User: The target is a bacterial serine acetyltransferase: MLTIYRIAHLLARARIPLLPRLLYMFNRIVFSIVLPPTSIVGRDVLFGYSGLGIVVHARCKIGDRVNIGPHVTLGGRAGLSGVPEIGDDVLIGSGAKILGPVRIGNGARIGANAVVLQDVPAGATAVGIPARVRGGQAGRVPSTDGLDSSTQVDNEVSDLN

The starting minibinder is: DIRRRLRRLARELMEEAESLPPDIAEELQELLEEILEDVDEISEDEVETMIALFEMMIEAIRQ

Backbone model:
């Protein structure tokens, strides 16, 4: 799945007109993921369960080392221009909806089934419907910077699966 | 020849697409029509790649 997207992305940048769209449709039919060739996906990103039910908007940008659970939506919001921008080292729980022109700071954690309609500061946690933001500015990589957070990080990683 | 094979597989994939959800089917069929319009302008390497993808997608839909 991800390799096919990477090829489609490169071909789209080379202005090949039809093959990137076909590779996109292949991923959509075979893996049930919407991952447009024009989206930007950083290095070492994990799409849970080969991307099952994940929808990414064509203009979205995803940073490095992001972990995205199944059934996550990174989409627009009616009446607003702009789409989500995801930083590095972000954890996004299964079923989360991140909508509109919002920025998710480095190291942020998004709870399962959260509906995120506002910016989430670096290192903060966003949970609920609509999501409420807790914490922030704790660091970019919680597992490397937060030794006392191992239990909390483990629980959130389990929620992403 | 290779372009004739691409045309045949594109039509077969259009038929198989009717078993997909309507929005997915319509999107795929529209793309296949665009490919069929430009078949003679697509490089042979791209045609070979498209043939392989069409065959895999037909098989996946039939399962």
């Amino acid at each position: 799945m991800l390799t096919i997207y990477r090829i489609a992305h490169l071909l789209a940048r080379a202005r090949i007109p039809l093959l990137p769209r076909l590779l996109y449709m292949f991923n959509r039919i075979v893996f049930s993921i919407v991952l447009p060739p024009t989206s930007i996906v950083g290095r070492d990103v994990l799409f849970g369960y080969s991307g099952l039910g994940i929808v990414v908007h064509a203009r979205c940008k995803i940073g490095d080392r992001v972990n995205i659970g199944p059934h996550v939506t990174l989409g627009g919001r009616a009446g607003l221009s702009g789409v989500p921008e995801i930083g590095d080292d972000v954890l996004i729980g299964s079923g989360a909806k991140i909508l509109g022109p919002v920025r998710i700071g480095n190291g942020a954690r998004i709870g399962a089934n959260a509906v995120v309609l506002q910016d989430v500061p670096a290192g903060a946690t966003a949970v609920g419907i609509p999501a409420r933001v807790r914490g922030g500015q704790a660091g970019r990589v919680p597992s490397t910077d937060g030794l006392d957070s191992s239990t909390q990080v483990d629980n959130e990683v389990s929620d992403l699966n | 020849d290779i372009r004739r094979r691409l045309r045949r597989l594109a039509r077969e994939l259009m038929e198989e697409a009717e078993s997909l959800p309507p929005d997915i089917a319509e999107e795929l069929q529209e793309l296949l029509e665009e490919i069929l319009e430009d078949v003679d302008e697509i490089s042979e390497d791209e045609v070979e790649t498209m043939i392989a993808l069409f065959e895999m997608m037909i098989e996946a839909i039939r399962q």

Where do they meet?

Reply: The binder's second and third helices lie against a mostly helical, hydrophobic stretch of the target, from Leu18 to Val30, that includes the charged Arg21 and Arg28. All structures here are computed, and the binding outcomes are judged from them rather than measured.

User: The binder's Asp23 forms a salt bridge with target Arg28, and its Met56 rests on Phe26. Does a variant with Asp23 to Glu and Met56 to Tyr lose affinity?

Reply: No, it gains predicted affinity and becomes the parent sequence. Glu23 only grazes Arg28, while Tyr56 reaches both Phe26 and Val30. The broader ring may help, though neither mutation is tested alone.

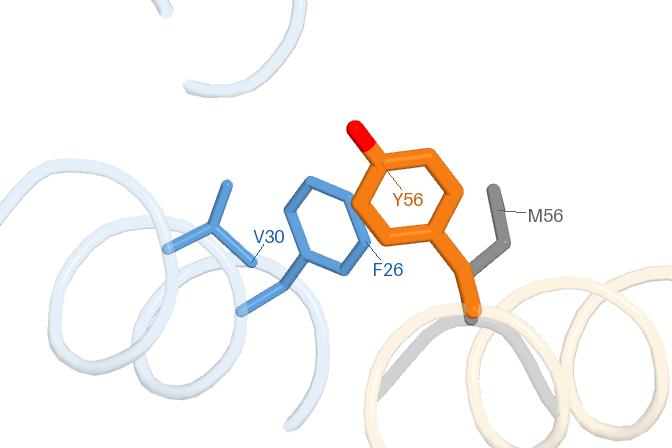
Met56 to Tyr beside Phe26 and Val30, with the old side chain gray, the new one orange and target residues blue. In every panel, a dashed line is a polar contact in that particular model; the text goes by what most predictions agree on, which may be fewer bonds.

User: What verdict would you give Ile24 to Thr, Glu26 to Arg and Tyr56 to Val? Ile24 touches target Arg28 and Ile29, Glu26 has no stable contact, and Tyr56 covers Phe26 and Val30.

Reply: Favourable; predicted binding goes up sharply, making this the parent sequence. Thr24 hydrogen-bonds to Arg28, Arg26 makes no lasting contact, and Val56 keeps Phe26. Binder Met57 also picks up Met25, and Ile61 picks up Ile29. The hydrogen bond and added packing are plausible causes, but the credit cannot be divided.

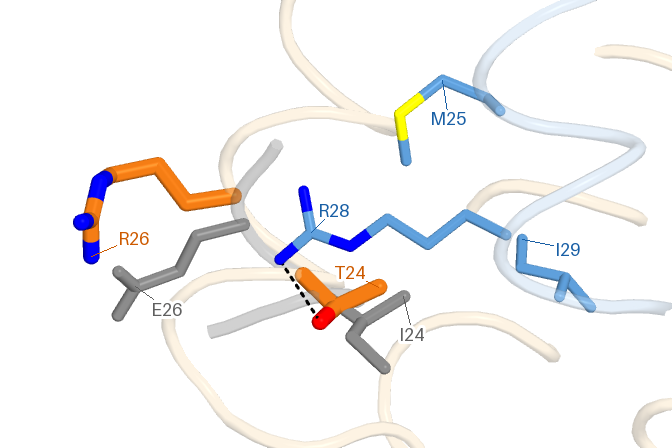
Ile24 to Thr and Glu26 to Arg, with target Met25, Arg28 and Ile29.

User: Leu53, in the third helix, sits against target Leu22, Leu23 and Phe26. Is Leu53 to Asp an upgrade?

Reply: No, a large predicted downgrade. Asp53 retains only Phe26, and binder Met57 loses Met25. A short, charged side chain probably cannot cover these leucines, and is costly to shield from water.

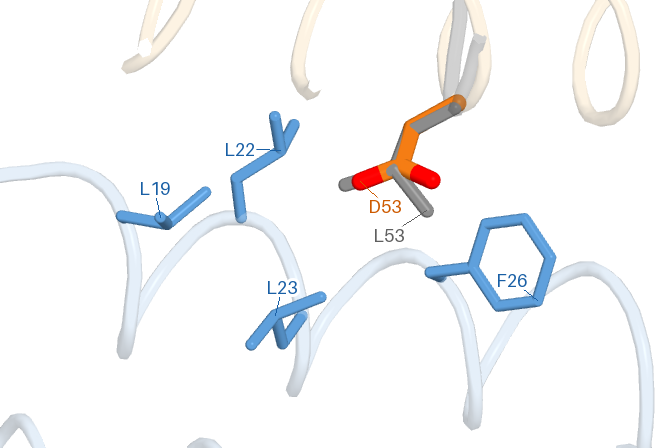
Leu53 to Asp, with target Leu19, Leu22, Leu23 and Phe26.

User: Does combining Glu27 to Gln, Leu31 to Ile and Phe54 to Tyr lose affinity? Glu27 lies on target Met25 and pairs with Arg28, Leu31 meets Arg21 and Leu22, and Phe54 meets Leu22.

Reply: Yes, much of the predicted affinity is lost, and no reliable bound arrangement emerges. The changes look conservative, but they remove a charge, move a branch point and add a hydroxyl near hydrophobic surface. Any could be responsible.

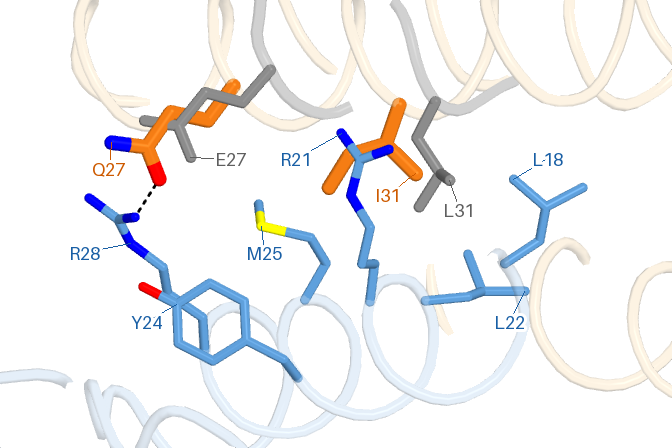
Leu31 to Ile and Glu27 to Gln, with target Arg21, Leu22, Met25 and Arg28.

User: What about Glu27 to Gln with Met57 to Glu? Glu27 has that Arg28 salt bridge, and Met57 spans target Leu22, Met25 and Phe26.

Reply: Unfavourable; predicted binding goes down steeply, and the binder's placement becomes uncertain. Giving up a salt bridge while putting charge into a hydrophobic patch could hurt in both places.

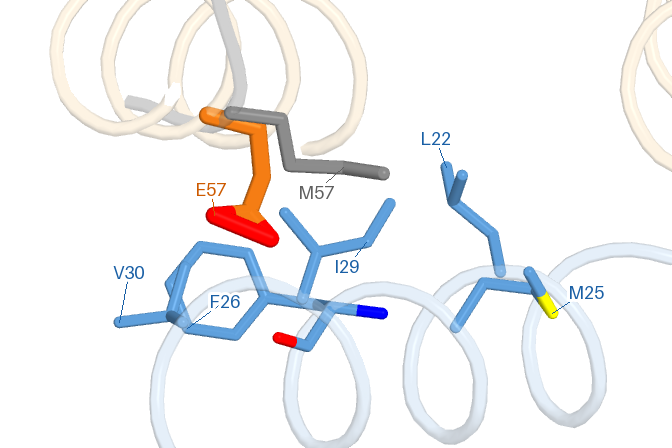
Met57 to Glu, overlaid on the parent's pose, near target Leu22, Met25 and Phe26.

User: Glu34, in the second helix, forms a salt bridge with target Arg21. Is Glu34 to Asp an upgrade?

Reply: Yes, a predicted upgrade, and the new parent sequence. Asp34 keeps the same bridge, so the contacts alone don't explain the gain. A shorter side chain may give up less freedom when it pairs.

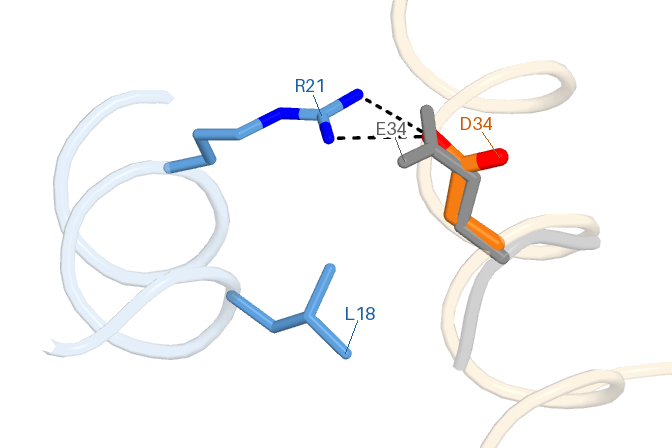
Glu34 to Asp, with target Leu18 and Arg21.

User: Does Glu27 to Arg with Ile42 to Leu lose affinity? Glu27 contacts target Met25 and Arg28, while Ile42, in a loop, just brushes Leu18.

Reply: Yes, predicted affinity falls a long way, with no dependable pose. Repulsion between the new arginine and target Arg28 is the likelier cause, although the loop mutation cannot be excluded.

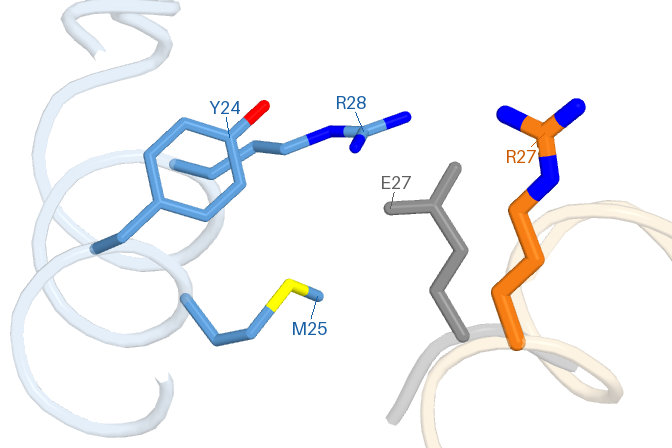
Glu27 to Arg, overlaid on the parent's pose, near target Tyr24, Met25 and Arg28.

User: How would you judge Met14 to Ile, Thr49 to Val and Glu55 to Asp? Only Thr49 steadily touches the target, at Leu19.

Reply: Neutral; predicted binding is about flat, so the parent sequence stays. Val49 still meets Leu19, and the other two remain outside the interface. Valine resembles threonine in shape, which suggests the hydroxyl matters little here.

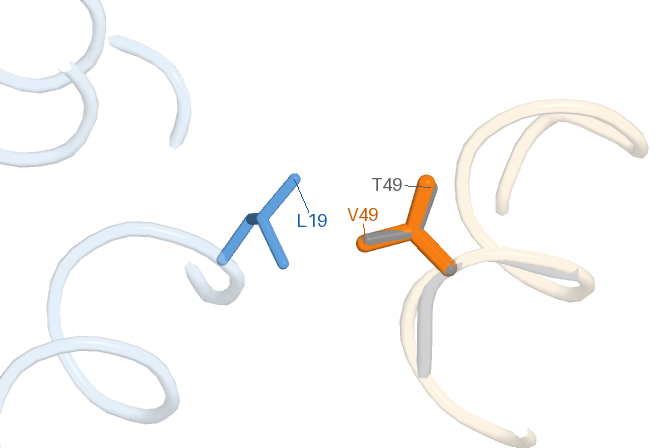
Thr49 to Val beside target Leu19.

User: Is Thr24 to Lys with Glu27 to Lys and Leu31 to Met an upgrade? Thr24 and Glu27 both engage target Arg28, and Leu31 lies against Arg21 and Leu22.

Reply: No, a severe predicted downgrade, with no trustworthy docking. Arg28 would face lysines in place of its hydrogen-bond and salt-bridge partners, which probably repels it. The effect of Met31 cannot be separated.

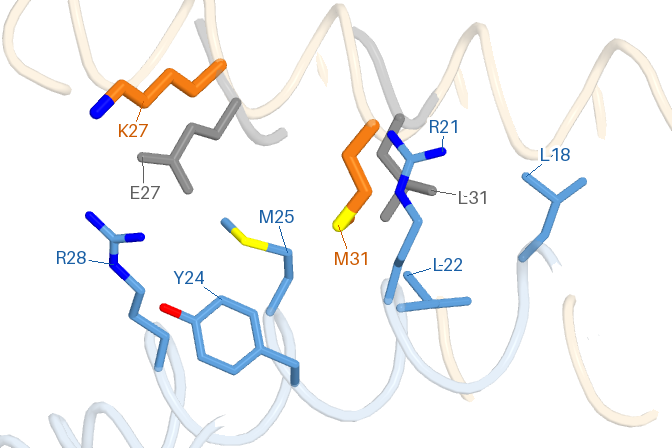
Leu31 to Met and Glu27 to Lys, overlaid on the parent's pose, with target Arg21, Leu22, Met25 and Arg28.

User: Leu28 rests on target Met25, and Glu46 lightly touches Ile16 and Leu19. Does Leu28 to Ala with Glu46 to Pro lose affinity?

Reply: Yes, the predicted loss is large. Ala28 still reaches Met25 and Thr24 now leans on Arg28, but Pro46 has no steady contact. Binder Glu27 and Met57 lose Met25, and Thr49 loses Leu19. Alanine may leave a gap, and proline may disturb the third helix.

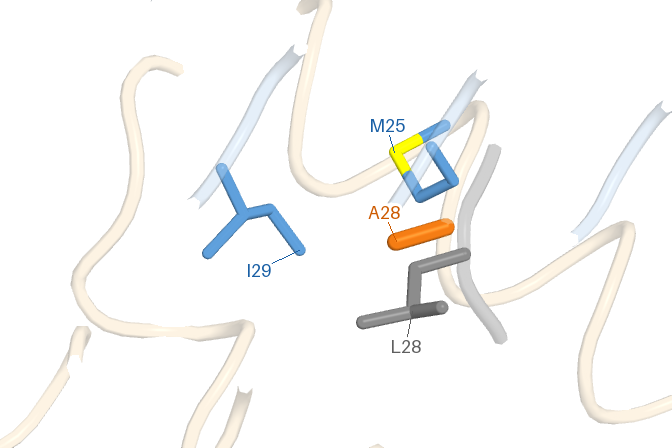
Leu28 to Ala, with target Met25 and Ile29.

User: What is your verdict on Met57 to Asn alone, where methionine covers target Leu22, Met25 and Phe26?

Reply: Unfavourable; predicted binding drops heavily, and the complex has no well-defined pose. Asparagine is shorter and polar, so it probably cannot replace methionine's flexible hydrophobic reach.

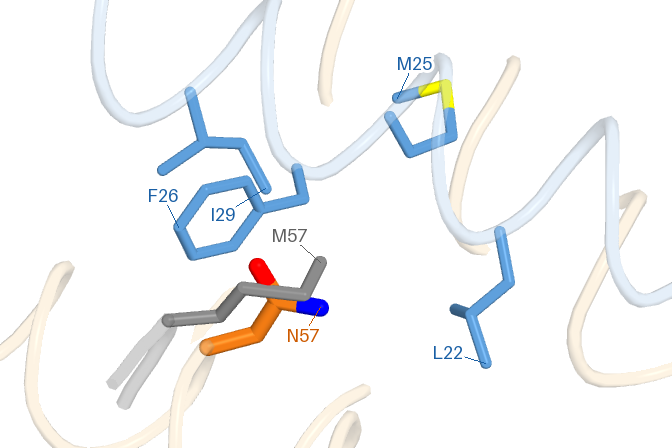
Met57 to Asn, with target Leu22, Met25, Phe26 and Ile29.

User: Is Leu28 to Lys with Thr49 to Gly an upgrade? They currently touch target Met25 and Leu19, respectively.

Reply: No, a major predicted downgrade, leaving the binding geometry unresolved. Lysine brings charge to a hydrophobic contact, while glycine removes a side chain and tends to loosen helices. Either could contribute.

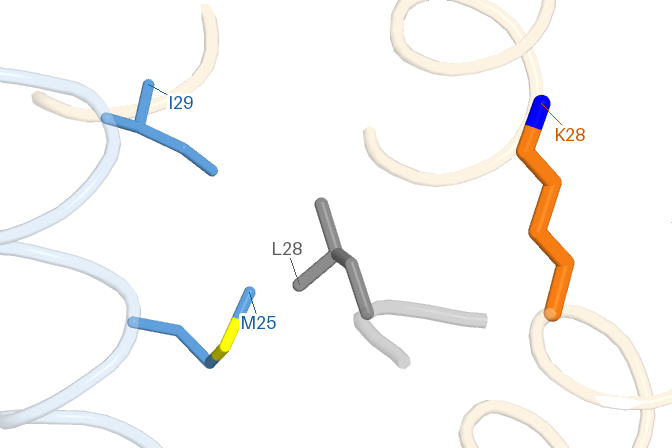
Leu28 to Lys, overlaid on the parent's pose, near target Met25 and Ile29.

User: Met50 contacts target Leu18, Leu19 and Leu22, and Leu53 contacts Leu22, Leu23 and Phe26. Does Met50 to Thr with Leu53 to Val lose affinity?

Reply: Yes, predicted affinity is greatly reduced, and no convincing pose remains. Both replacements are shorter and branch near the backbone, so they may fall short of the target's leucines and suit the helix less well.

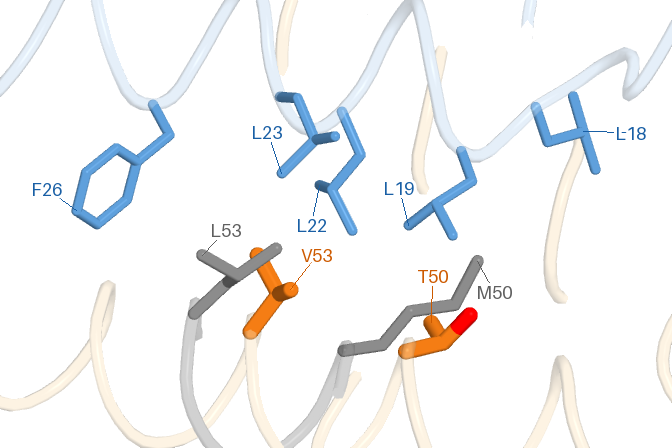
Leu53 to Val and Met50 to Thr, with target Leu18, Leu19, Leu22, Leu23 and Phe26.

User: And your verdict on Met57 to Thr, at the position facing target Leu22, Met25 and Phe26?

Reply: Unfavourable; predicted binding is far weaker. Thr57 only skims Phe26 and Ile29. Together with the asparagine and glutamate variants, this suggests the position needs both length and hydrophobic character.

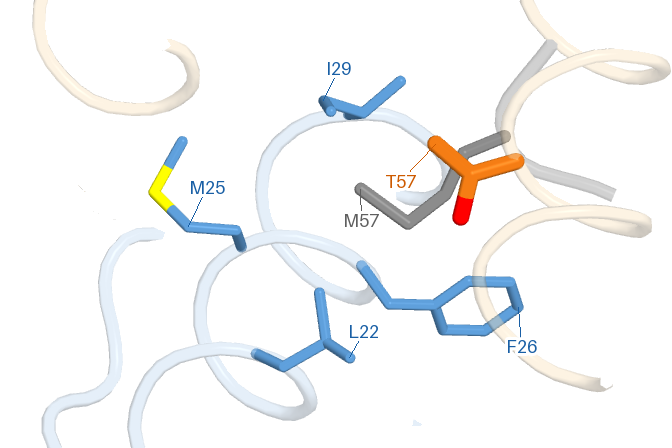
Met57 to Thr, with target Leu22, Met25, Phe26 and Ile29.

User: Leu31 nestles against target Arg21 and Leu22. Is Leu31 to Ala an upgrade?

Reply: No, a large predicted downgrade. Ala31 hardly reaches Arg21, and binder Met57 loses Met25. Binder Leu28 gains Ile29 and Ile35 gains Leu22, but that rearrangement apparently cannot make up for the missing bulk.

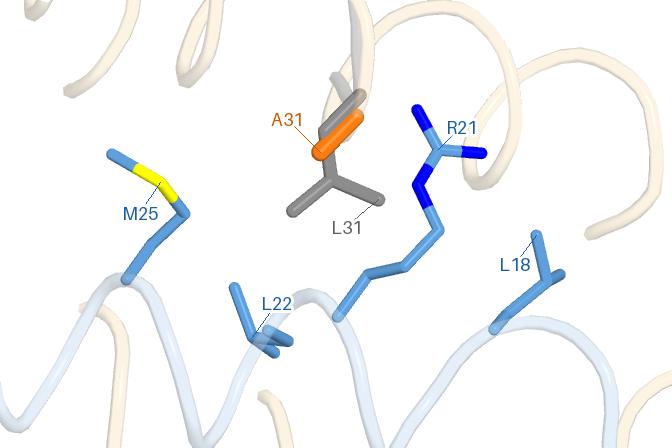
Leu31 to Ala, with target Leu18, Arg21, Leu22 and Met25.

User: Does Leu20 to Arg with Leu31 to Ala lose affinity? Leu20, in a loop, touches target Ile29, and Leu31 touches Arg21 and Leu22.

Reply: Yes, predicted affinity falls sharply, and the pose becomes unreliable. Ala31 already does badly alone, so the cost of Arg20 is unclear, though it puts charge at a hydrophobic contact.

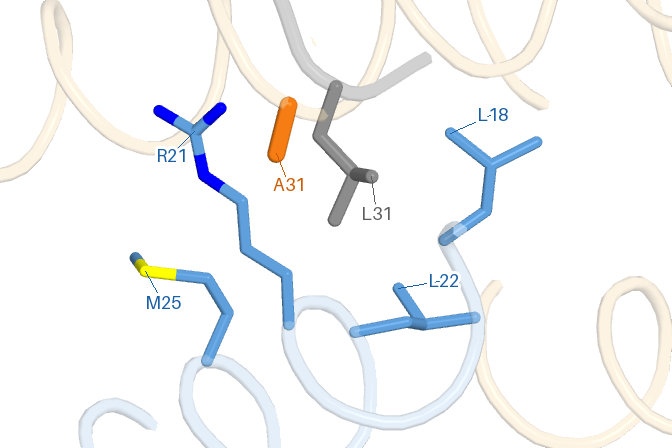
Leu31 to Ala in this paired variant, with target Leu18, Arg21, Leu22 and Met25.

User: What verdict would you give Asp34 to Asn, Met50 to Phe and Phe54 to Tyr? Asp34 pairs with target Arg21, Met50 meets Leu18, Leu19 and Leu22, and Phe54 meets Leu22.

Reply: Unfavourable; predicted binding goes far down, with no credible bound placement. Losing the salt bridge could matter, as could crowding Leu22 with a rigid ring and a hydroxyl.

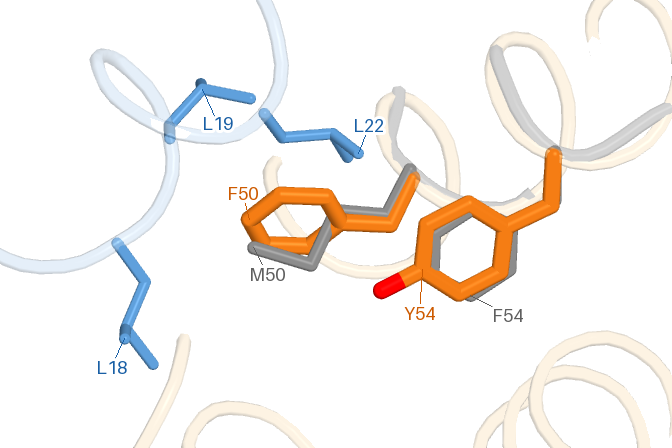
Met50 to Phe and Phe54 to Tyr, overlaid on the parent's pose, with target Leu18, Leu19 and Leu22.

User: Which design comes out best overall?

Reply: The parent sequence carrying Asp23 to Glu, Ile24 to Thr, Glu26 to Arg, Glu34 to Asp and Met56 to Val. It has a confidently modelled interface and is predicted to bind far better than the start: DIRRRLRRLARELMEEAESLPPETARELQELLEDILEDVDEISEDEVETMIALFEVMIEAIRQ

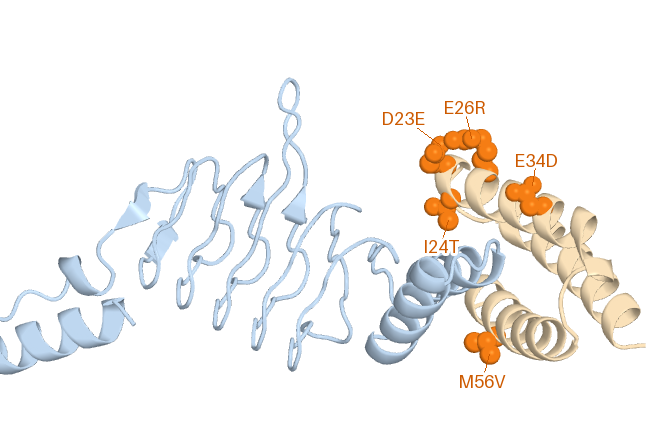
The final complex, with the target pale blue, the binder pale orange and side chains that differ from the start as orange spheres.

User: So what does this target want from a binder?

Reply: The predictions favor a hydrophobic centre flanked by partners for the target's arginines. Single mutations make the clearest case for binder Leu31, Leu53 and Met57, whose sizeable nonpolar side chains surround target Leu22, with the latter two also covering Phe26. Leu28 on Met25, and Met50 and Phe54 on Leu22, look worth keeping, though they change only in combinations. Binder position 49 appears to accept threonine or valine.

At the flanks, the predictions favor Asp34 over glutamate opposite target Arg21, and Glu27 with Thr24 opposite Arg28. Every variant replacing Glu27 fares badly, although each carries other mutations. Avoid positive charge facing Arg28, short or polar side chains in the centre, and probably proline or glycine in the third helix.